A protein surface that sets a hydrophobic patch among many acidic side chains poses a double problem: a binder has to cover the patch without stranding the nearby charges away from water. The site on this DUF6894 domain-containing protein from Microvirga was such a surface, formed from helices, strands and loops, and the binder was a nanobody. All structures and binding effects described here were computed, not measured.

Target sequence: MPWFYRHIRQGDQLIHDTDGIELTDLDADRADALEGIRDILAEAIKRGNDVPLDDAIVITNKAGRELMTIPFIEALPPRLRGAA

Starting nanobody sequence: QLQLVESGGGLVQAGGSLRLSCTASGFTFPMGWFRQGPGKEREFVASIRLYGISTYYADSVKGRFTISRDNAKNTLYLQMNSLKSEDTAVYYCATPESPLVTVESEGGYDYWGKGTRVTVSS

Folding the sequences together gives this model.
Amino acid sequence: MPWFYRHIRQGDQLIHDTDGIELTDLDADRADALEGIRDILAEAIKRGNDVPLDDAIVITNKAGRELMTIPFIEALPPRLRGAA
Amino acid sequence: QLQLVESGGGLVQAGGSLRLSCTASGFTFPMGWFRQGPGKEREFVASIRLYGISTYYADSVKGRFTISRDNAKNTLYLQMNSLKSEDTAVYYCATPESPLVTVESEGGYDYWGKGTRVTVSS
């Protein structure tokens, strides 16, 4: 199974994932990543904290090639995101 | 510091059932169970995200084990049914610092309990 790495982009900084995961495919990794983002956003809303919608997950392969970027705002329902 | 305390392990006959609990000393996002059998590497068993919408299971336990959590009590559960000798292991409760890790990956988890031993006799 291929290896994927979930890095976190915050502004101009990239927080590297050094652990990675073996998953069947990139779509499976994207779906799981969105669930993690939703947990963060839901708890931020529940607590009345700043919601980090400008952050993103950057998924790479083992060699470091960028395969996908998931902005945190994509985890929200379309009505909450505004115009796409 | 966040602490995780497992309980509920013991000796059980093959085909039997056992329920493990893990109490966290504070708030946690996803939580998971891992196990280490004799002479084996630690392996993923099951995980659950904070709101219980998404649960994940190793193929070896699907249909037999059920993970759940009670967020009001900061407690994670593992109901283990139809136990087999291959399920004999020390079972560990774990949680990551970040909910953005892959919940099936051991390397993403930062806080670990000391484990509870489950022995399944033939």

Residues were numbered sequentially along each chain, not by an antibody scheme. Each candidate was made from the running best, initially the starting nanobody, and substitutions always refer to the binder.

The first candidate combined Phe29Tyr, Tyr56Lys and Leu100Arg. Phe29 had rested against the target's Asp39 and Glu43, Tyr56 had hydrogen-bonded to Asp32, and Leu100 had sat among Ile8, Gly36, Ile37, Ile40 and Phe72. Predicted affinity was lower, and the candidate was dropped. It could not be placed reliably on the target. A charge in leucine's hydrophobic pocket was a plausible cause, although no substitution was tested alone.

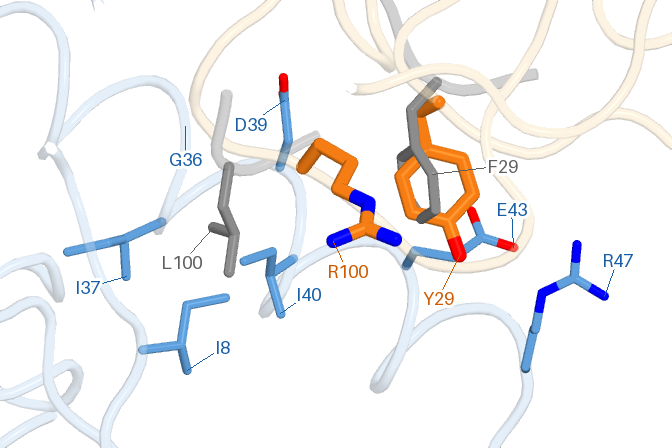
Leu100Arg and Phe29Tyr near target Ile8, Ile37, Ile40 and Glu43, with old side chains gray, new ones orange and target residues blue. Each close-up shows one of several predicted models, with close polar atoms joined by dashes; a bond that most other predictions lack is treated as absent in the text.

Pro99Gln replaced a proline that lay against Asp39 and Ile40 on a target helix. The substitution was predicted to weaken binding, and the binding geometry became uncertain. Proline's ring may have both fitted the helix and steadied the loop carrying Leu100, jobs a flexible glutamine would do less well.

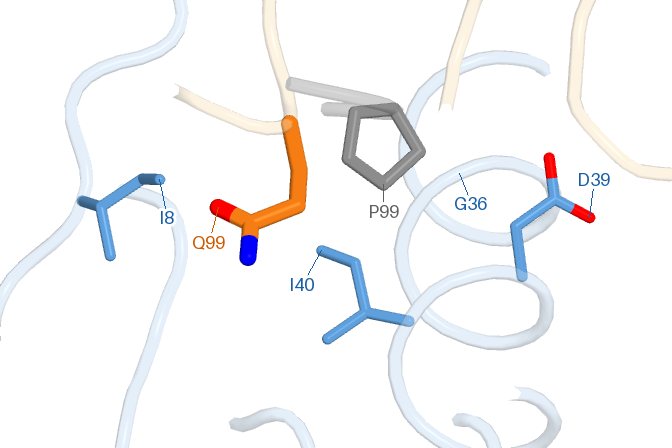
Pro99Gln with target Ile8, Gly36, Asp39 and Ile40.

Val103Ile enlarged a residue that only grazed the target's Asp32. The predicted effect was negative, so the starting nanobody remained the running best. No dependable complex emerged, and so marginal an original contact did not explain the loss.

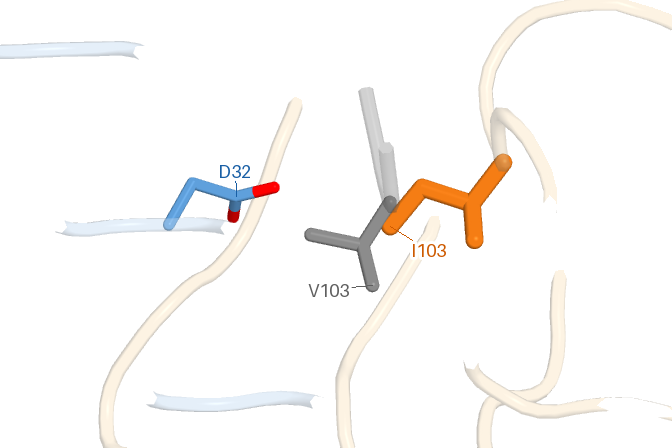
Val103Ile beside target Asp32.

In Ser105Ile, the outgoing serine had hydrogen-bonded to the backbone of Gly20 in a target loop. The modelled interface improved, and this candidate became the running best. Isoleucine lay against the target's Asp19 and Ile21, while the binder's Arg49 lost its hydrogen bond to the Asp32 backbone. Covering nonpolar surface probably repaid the lost bonds, since exposed hydrogen bonds compete with water and often contribute little.

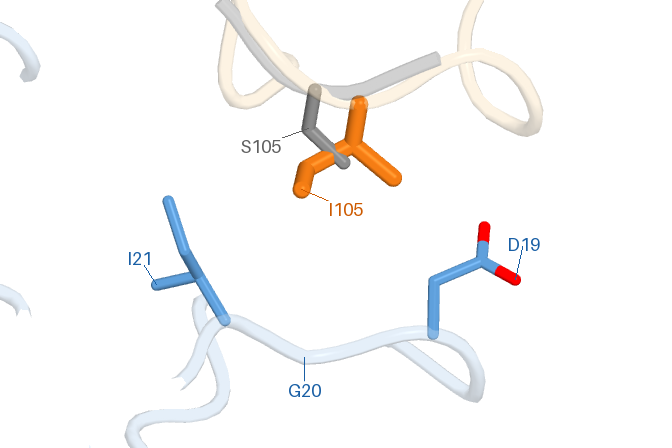
Ser105Ile with target Asp19, Gly20 and Ile21.

Phe29Tyr was next paired with Gly108Tyr. Phe29 had contacted the target's Asp39 and Glu43, whereas Gly108 had scarcely reached Asp19. This candidate was expected to be a stronger binder, and both substitutions were carried forward. Tyr29 added Ile40 to its contacts, and Tyr108 lay over Asp17 and Asp19, hydrogen-bonding to Asp17 and the Gly20 backbone. The binder's Leu50 also met Glu43. Either tyrosine could have supplied the gain, but Phe29Tyr now looked an unlikely cause of the first candidate's decline.

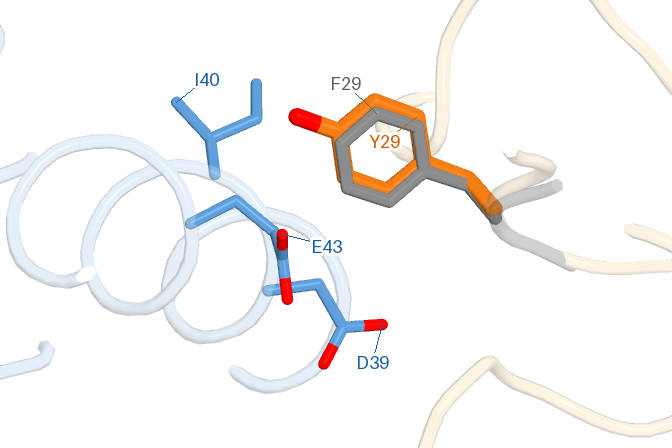
Phe29Tyr with target Asp39, Ile40 and Glu43.

Another candidate carried Arg49Tyr, Ile53Val and Leu100Asp. Arg49 had formed a salt bridge with the target's Asp32 and, like Ile53, touched Glu35. Leu100 had occupied the hydrophobic pocket, its backbone bonded to Arg6. Predicted affinity was far lower, and none of the three was kept. The new contacts could not be established, but burying a carboxylate and removing a salt bridge could each have been costly.

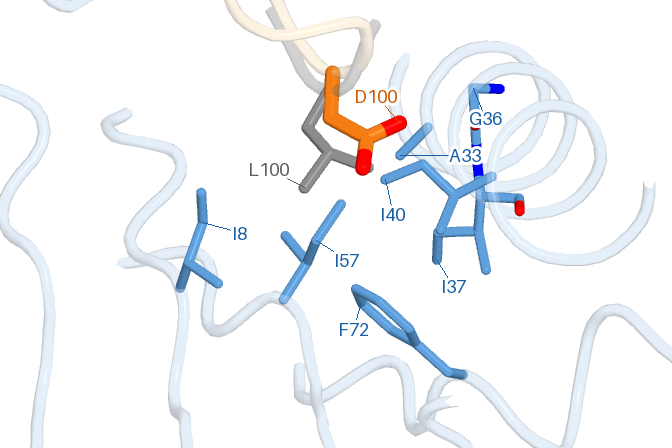
Leu100Asp laid onto the earlier design's pose, among target Ile8, Ile37, Ile40, Ile57 and Phe72.

Leu50Gln, Tyr51Arg and Tyr108His came together. Leu50 and Tyr51 had both contacted the target's Asp39 and Glu43, with Tyr51 hydrogen-bonded to the latter, while Tyr108 had engaged Asp17, Asp19 and Gly20. The set was predicted to strengthen binding and became the running best. Gln50 kept the Asp39 contact, Arg51 merely brushed that residue, and His108 retained the bond to Asp17. Elsewhere, the binder's Pro99 gained contact with Asp39 and its Ile105 with Asp19 and Gly20, while its Ser54 and Leu100 lost backbone hydrogen bonds. A better charge match to the acidic surface may have outweighed the lost contacts.

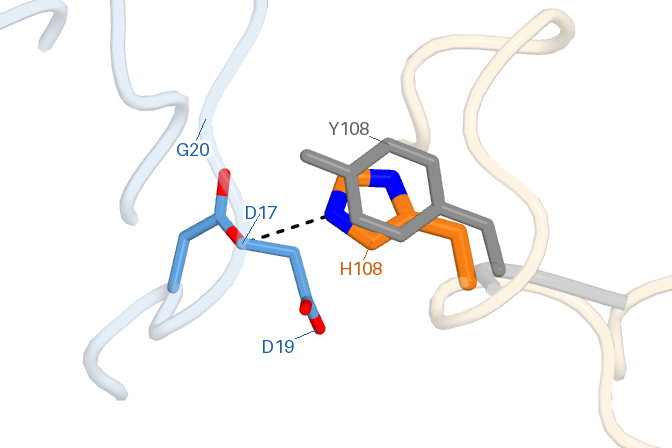
Tyr108His with target Asp17, Asp19 and Gly20.

Tyr56Arg, Val101Asp and His108Lys each altered a hydrogen-bonding residue. Tyr56 had bonded to the target's Asp32, the Val101 backbone to Arg6, and His108 to Asp17. The modelled interface deteriorated sharply, leaving the running best in place. Arg56 and Lys108 formed salt bridges with Asp32 and Asp17, respectively, yet Asp101 made no lasting contact, and the binder's Gln50 and Ile105 lost contacts too. Aspartate may have unsettled the loop beside Leu100, though the blame could not be assigned. New salt bridges were evidently no guarantee of a gain.

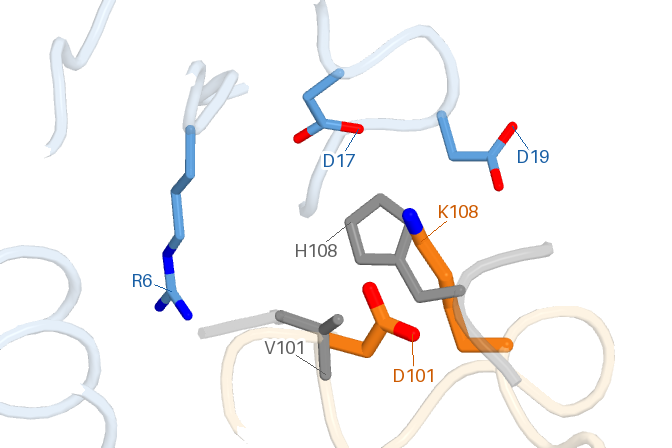
His108Lys and Val101Asp with target Arg6, Asp17 and Asp19.

The following candidate joined Phe27Tyr, Arg49Tyr and Thr102Val. Phe27 had leaned on the target's Glu43, Arg49 had paired with Asp32, and Thr102 had touched Ile21. It was expected to be a much weaker binder and was set aside, with no trustworthy bound arrangement. Both candidates containing Arg49Tyr had fallen steeply, which suggested, without isolating the cause, that the salt bridge mattered.

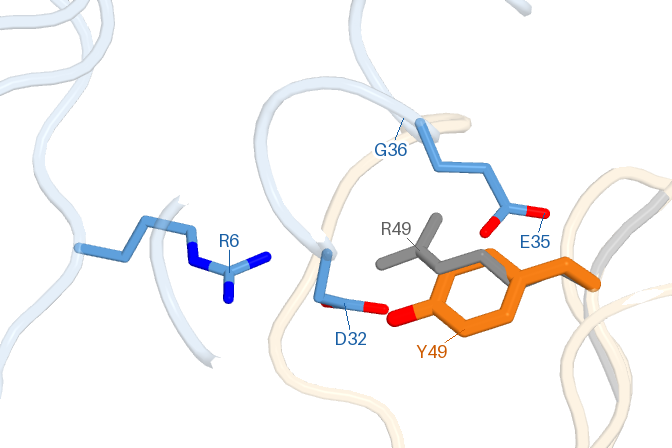
Arg49Tyr laid onto the earlier design's pose, with target Arg6, Asp32, Glu35 and Gly36.

Arg51Tyr restored the original residue where arginine had only skimmed the target's Asp39. The predicted effect was negative, so arginine stayed. Tyrosine made equally faint contact, and the binder's Gln50 lost touch with Asp39. This single reversal supported a contribution from Arg51 itself, perhaps through electrostatic attraction, which needs no close packing.

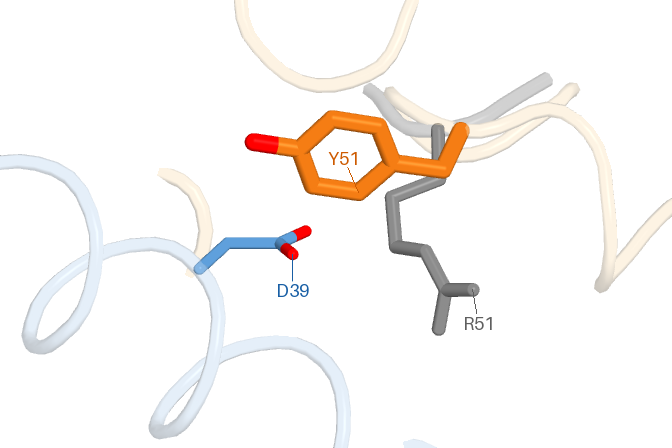
Arg51Tyr beside target Asp39.

Arg51Gln was then tried with Ser54Asp, changing the arginine near the target's Asp39 and a serine hydrogen-bonded to Glu35. Together they were predicted to weaken binding greatly, and neither was retained. The complex was too uncertain for contacts to be read. Removing a positive charge while adding a negative one probably left the nanobody repelled by the acidic helix.

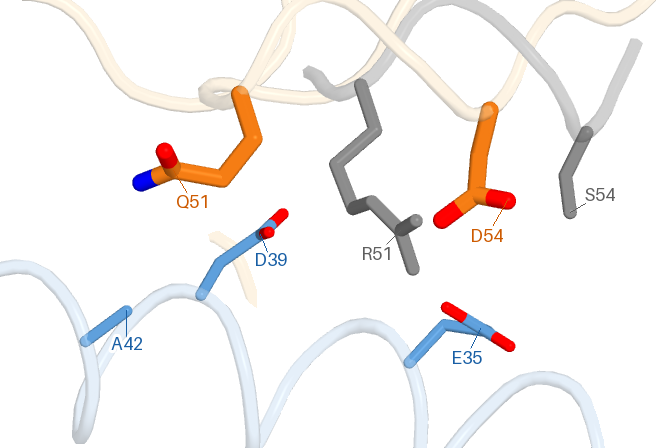
Arg51Gln and Ser54Asp with target Glu35, Asp39 and Ala42.

Ser54Thr and Ile105Leu changed that same serine and the isoleucine lying along the target's Asp19, Gly20 and Ile21. Predicted affinity was about the same, and the running best stood. Thr54 preserved the hydrogen bond and added packing against Glu35, while Leu105 held Gly20 and Ile21 but not Asp19. Both positions seemed to tolerate similar chemistry, although opposing effects might have cancelled.

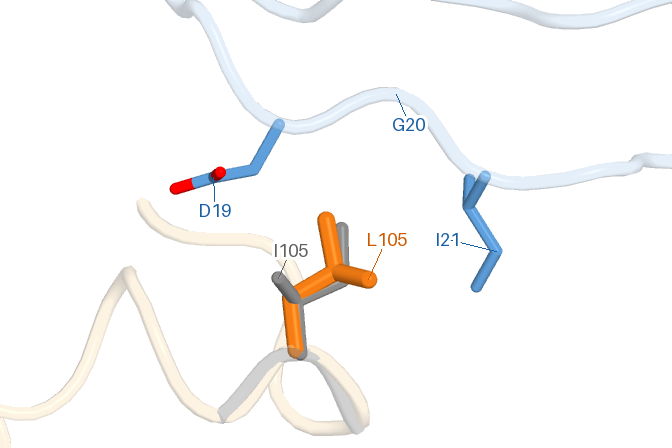
Ile105Leu with target Asp19, Gly20 and Ile21.

Val101Thr exchanged a methyl for a hydroxyl on a residue whose backbone bonded to the target's Arg6. The result was expected to be a weaker binder, and valine was kept. The backbone bond survived and the binder's Leu100 gained one to Arg6, though its Gln50 lost contact with Asp39. These shifts gave no clear explanation. Taken with the candidate containing Val101Asp, they hinted that the loop preferred a nonpolar side chain here.

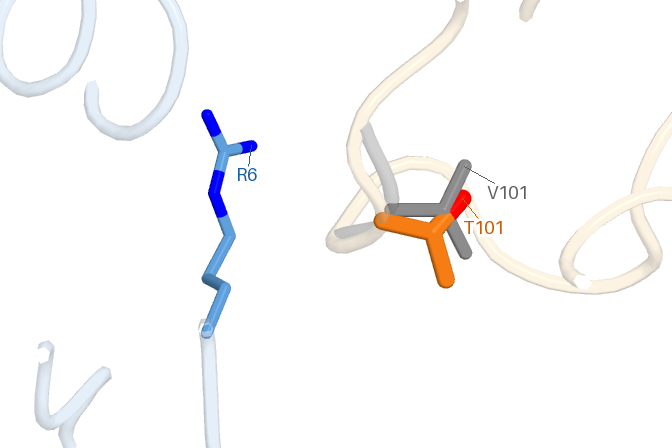
Val101Thr beside target Arg6.

Thr102His put an imidazole ring where threonine had contacted only the target's Ile21. The predicted effect was positive, making this the running best. His102 hydrogen-bonded to Arg6 and Asp29 while resting on Arg6 and Ile21. The binder's Leu100 regained its backbone bond to Arg6, and its Ile105 lost contact with Gly20. Histidine can donate and accept hydrogen bonds at once, which likely suited a spot between an acid and a base.

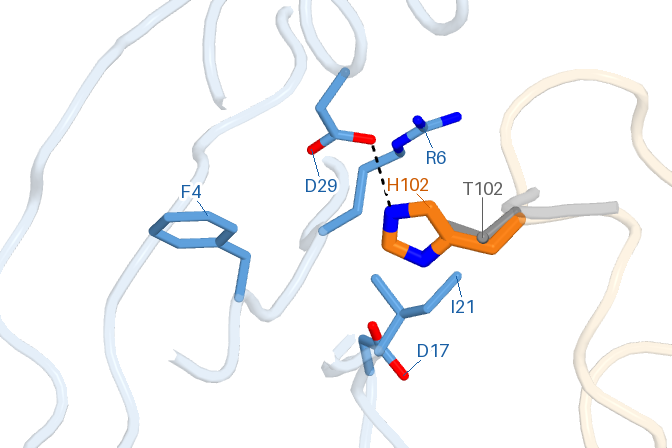
Thr102His with target Phe4, Arg6, Asp17, Ile21 and Asp29.

Gln50Tyr replaced a glutamine that sat against the target's Asp39. The modelled interface deteriorated, and glutamine remained. Tyrosine made only glancing contact with Asp39 and Lys46, suggesting that its rigid ring could not settle against the helix as the more flexible leucine and glutamine had.

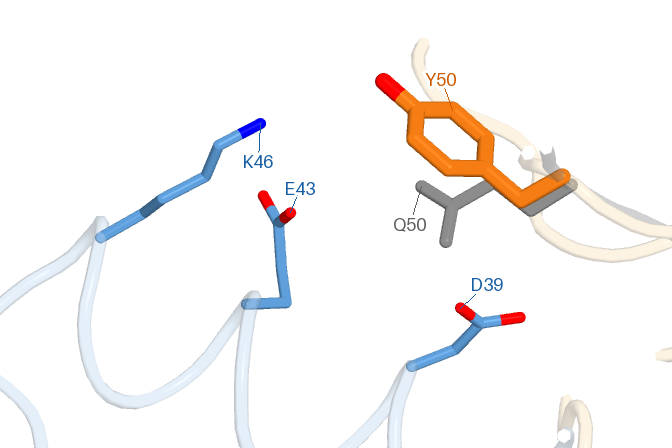
Gln50Tyr with target Asp39, Glu43 and Lys46.

Tyr56Phe removed the hydroxyl from a residue hydrogen-bonded to the target's Asp32. The predicted effect was roughly neutral, so the running best kept tyrosine. Phenylalanine hardly reached Asp32, implying that the hydrogen bond had been worth little on balance.

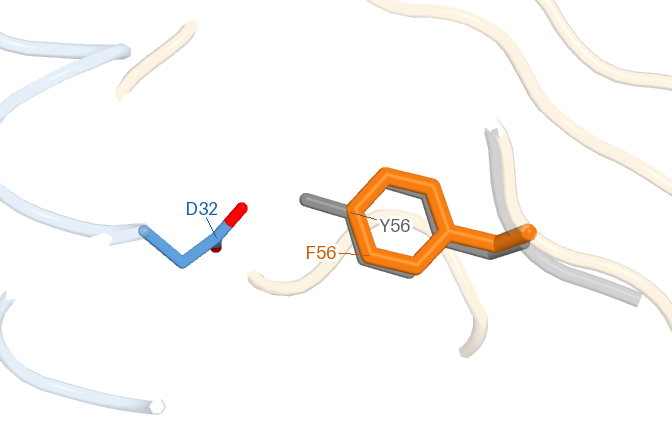
Tyr56Phe beside target Asp32.

His102Phe swapped out the ring that bonded to the target's Arg6 and Asp29 and touched Ile21. Predicted affinity was lower, and histidine was retained. Phenylalanine spread across Phe4, Tyr5, Arg6, Ile21 and Asp29 but formed no hydrogen bonds. Broader contact apparently could not compensate for covering charged groups without offering them partners.

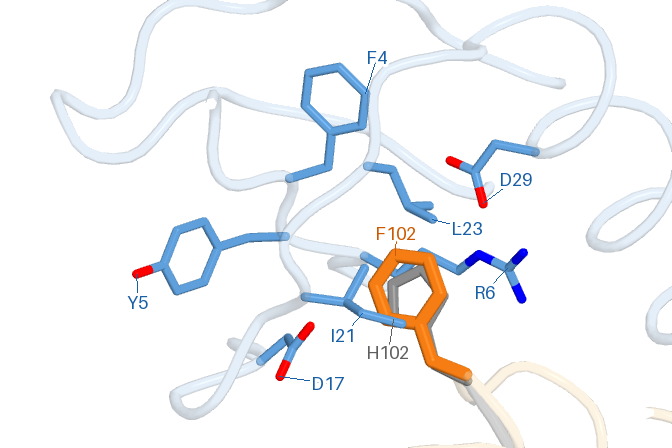
His102Phe with target Phe4, Tyr5, Arg6, Ile21 and Asp29.

The best design overall thus differed from the start by Phe29Tyr, Leu50Gln, Tyr51Arg, Thr102His, Ser105Ile and Gly108His. It was expected to be a far stronger binder than the starting nanobody, and its interface was modelled with confidence.

Its sequence was: QLQLVESGGGLVQAGGSLRLSCTASGFTYPMGWFRQGPGKEREFVASIRQRGISTYYADSVKGRFTISRDNAKNTLYLQMNSLKSEDTAVYYCATPESPLVHVEIEGHYDYWGKGTRVTVSS

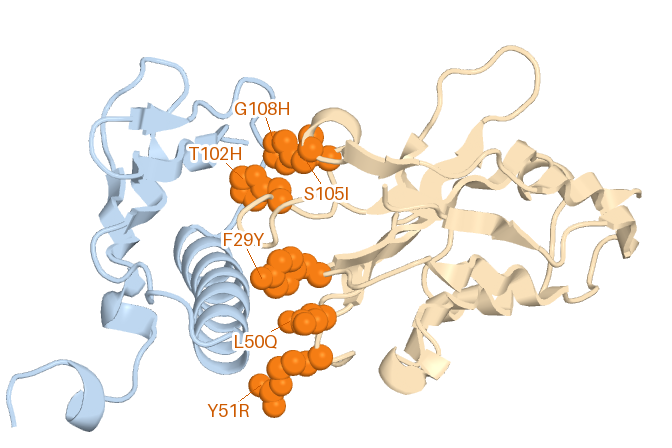
The whole final complex, with the target pale blue, the binder pale orange and side chains that differ from the start shown as orange spheres.

For this target, the predictions favored a hydrophobic center on the nanobody's long third binding loop. Leu100 filled the pocket formed by the target's Ile8, Ile37, Ile40, Ile57 and Phe72, flanked by rigid Pro99 and nonpolar Val101. Farther along, they favored histidine at 102 to bridge the target's Arg6 and Asp29, and an aliphatic side chain at 105 against Ile21. A hydrogen-bonding ring at 108, facing the target's Asp17, also featured in the preferred designs.

Along the acidic helix, the predictions favored designs with arginine at binder positions 49 and 51, glutamine over tyrosine at 50, and a small hydroxyl-bearing residue at 54. Aromatic rings at 27 and 29 lay against the target's Glu43, while position 56 accepted either tyrosine or phenylalanine. The predictions disfavored glutamine at 99, threonine at 101, phenylalanine at 102 and isoleucine at 103. On the less direct evidence of combined substitutions, they also argued against a charge at 100, an acid at 54 or 101, and giving up the salt bridge between Arg49 and the target's Asp32.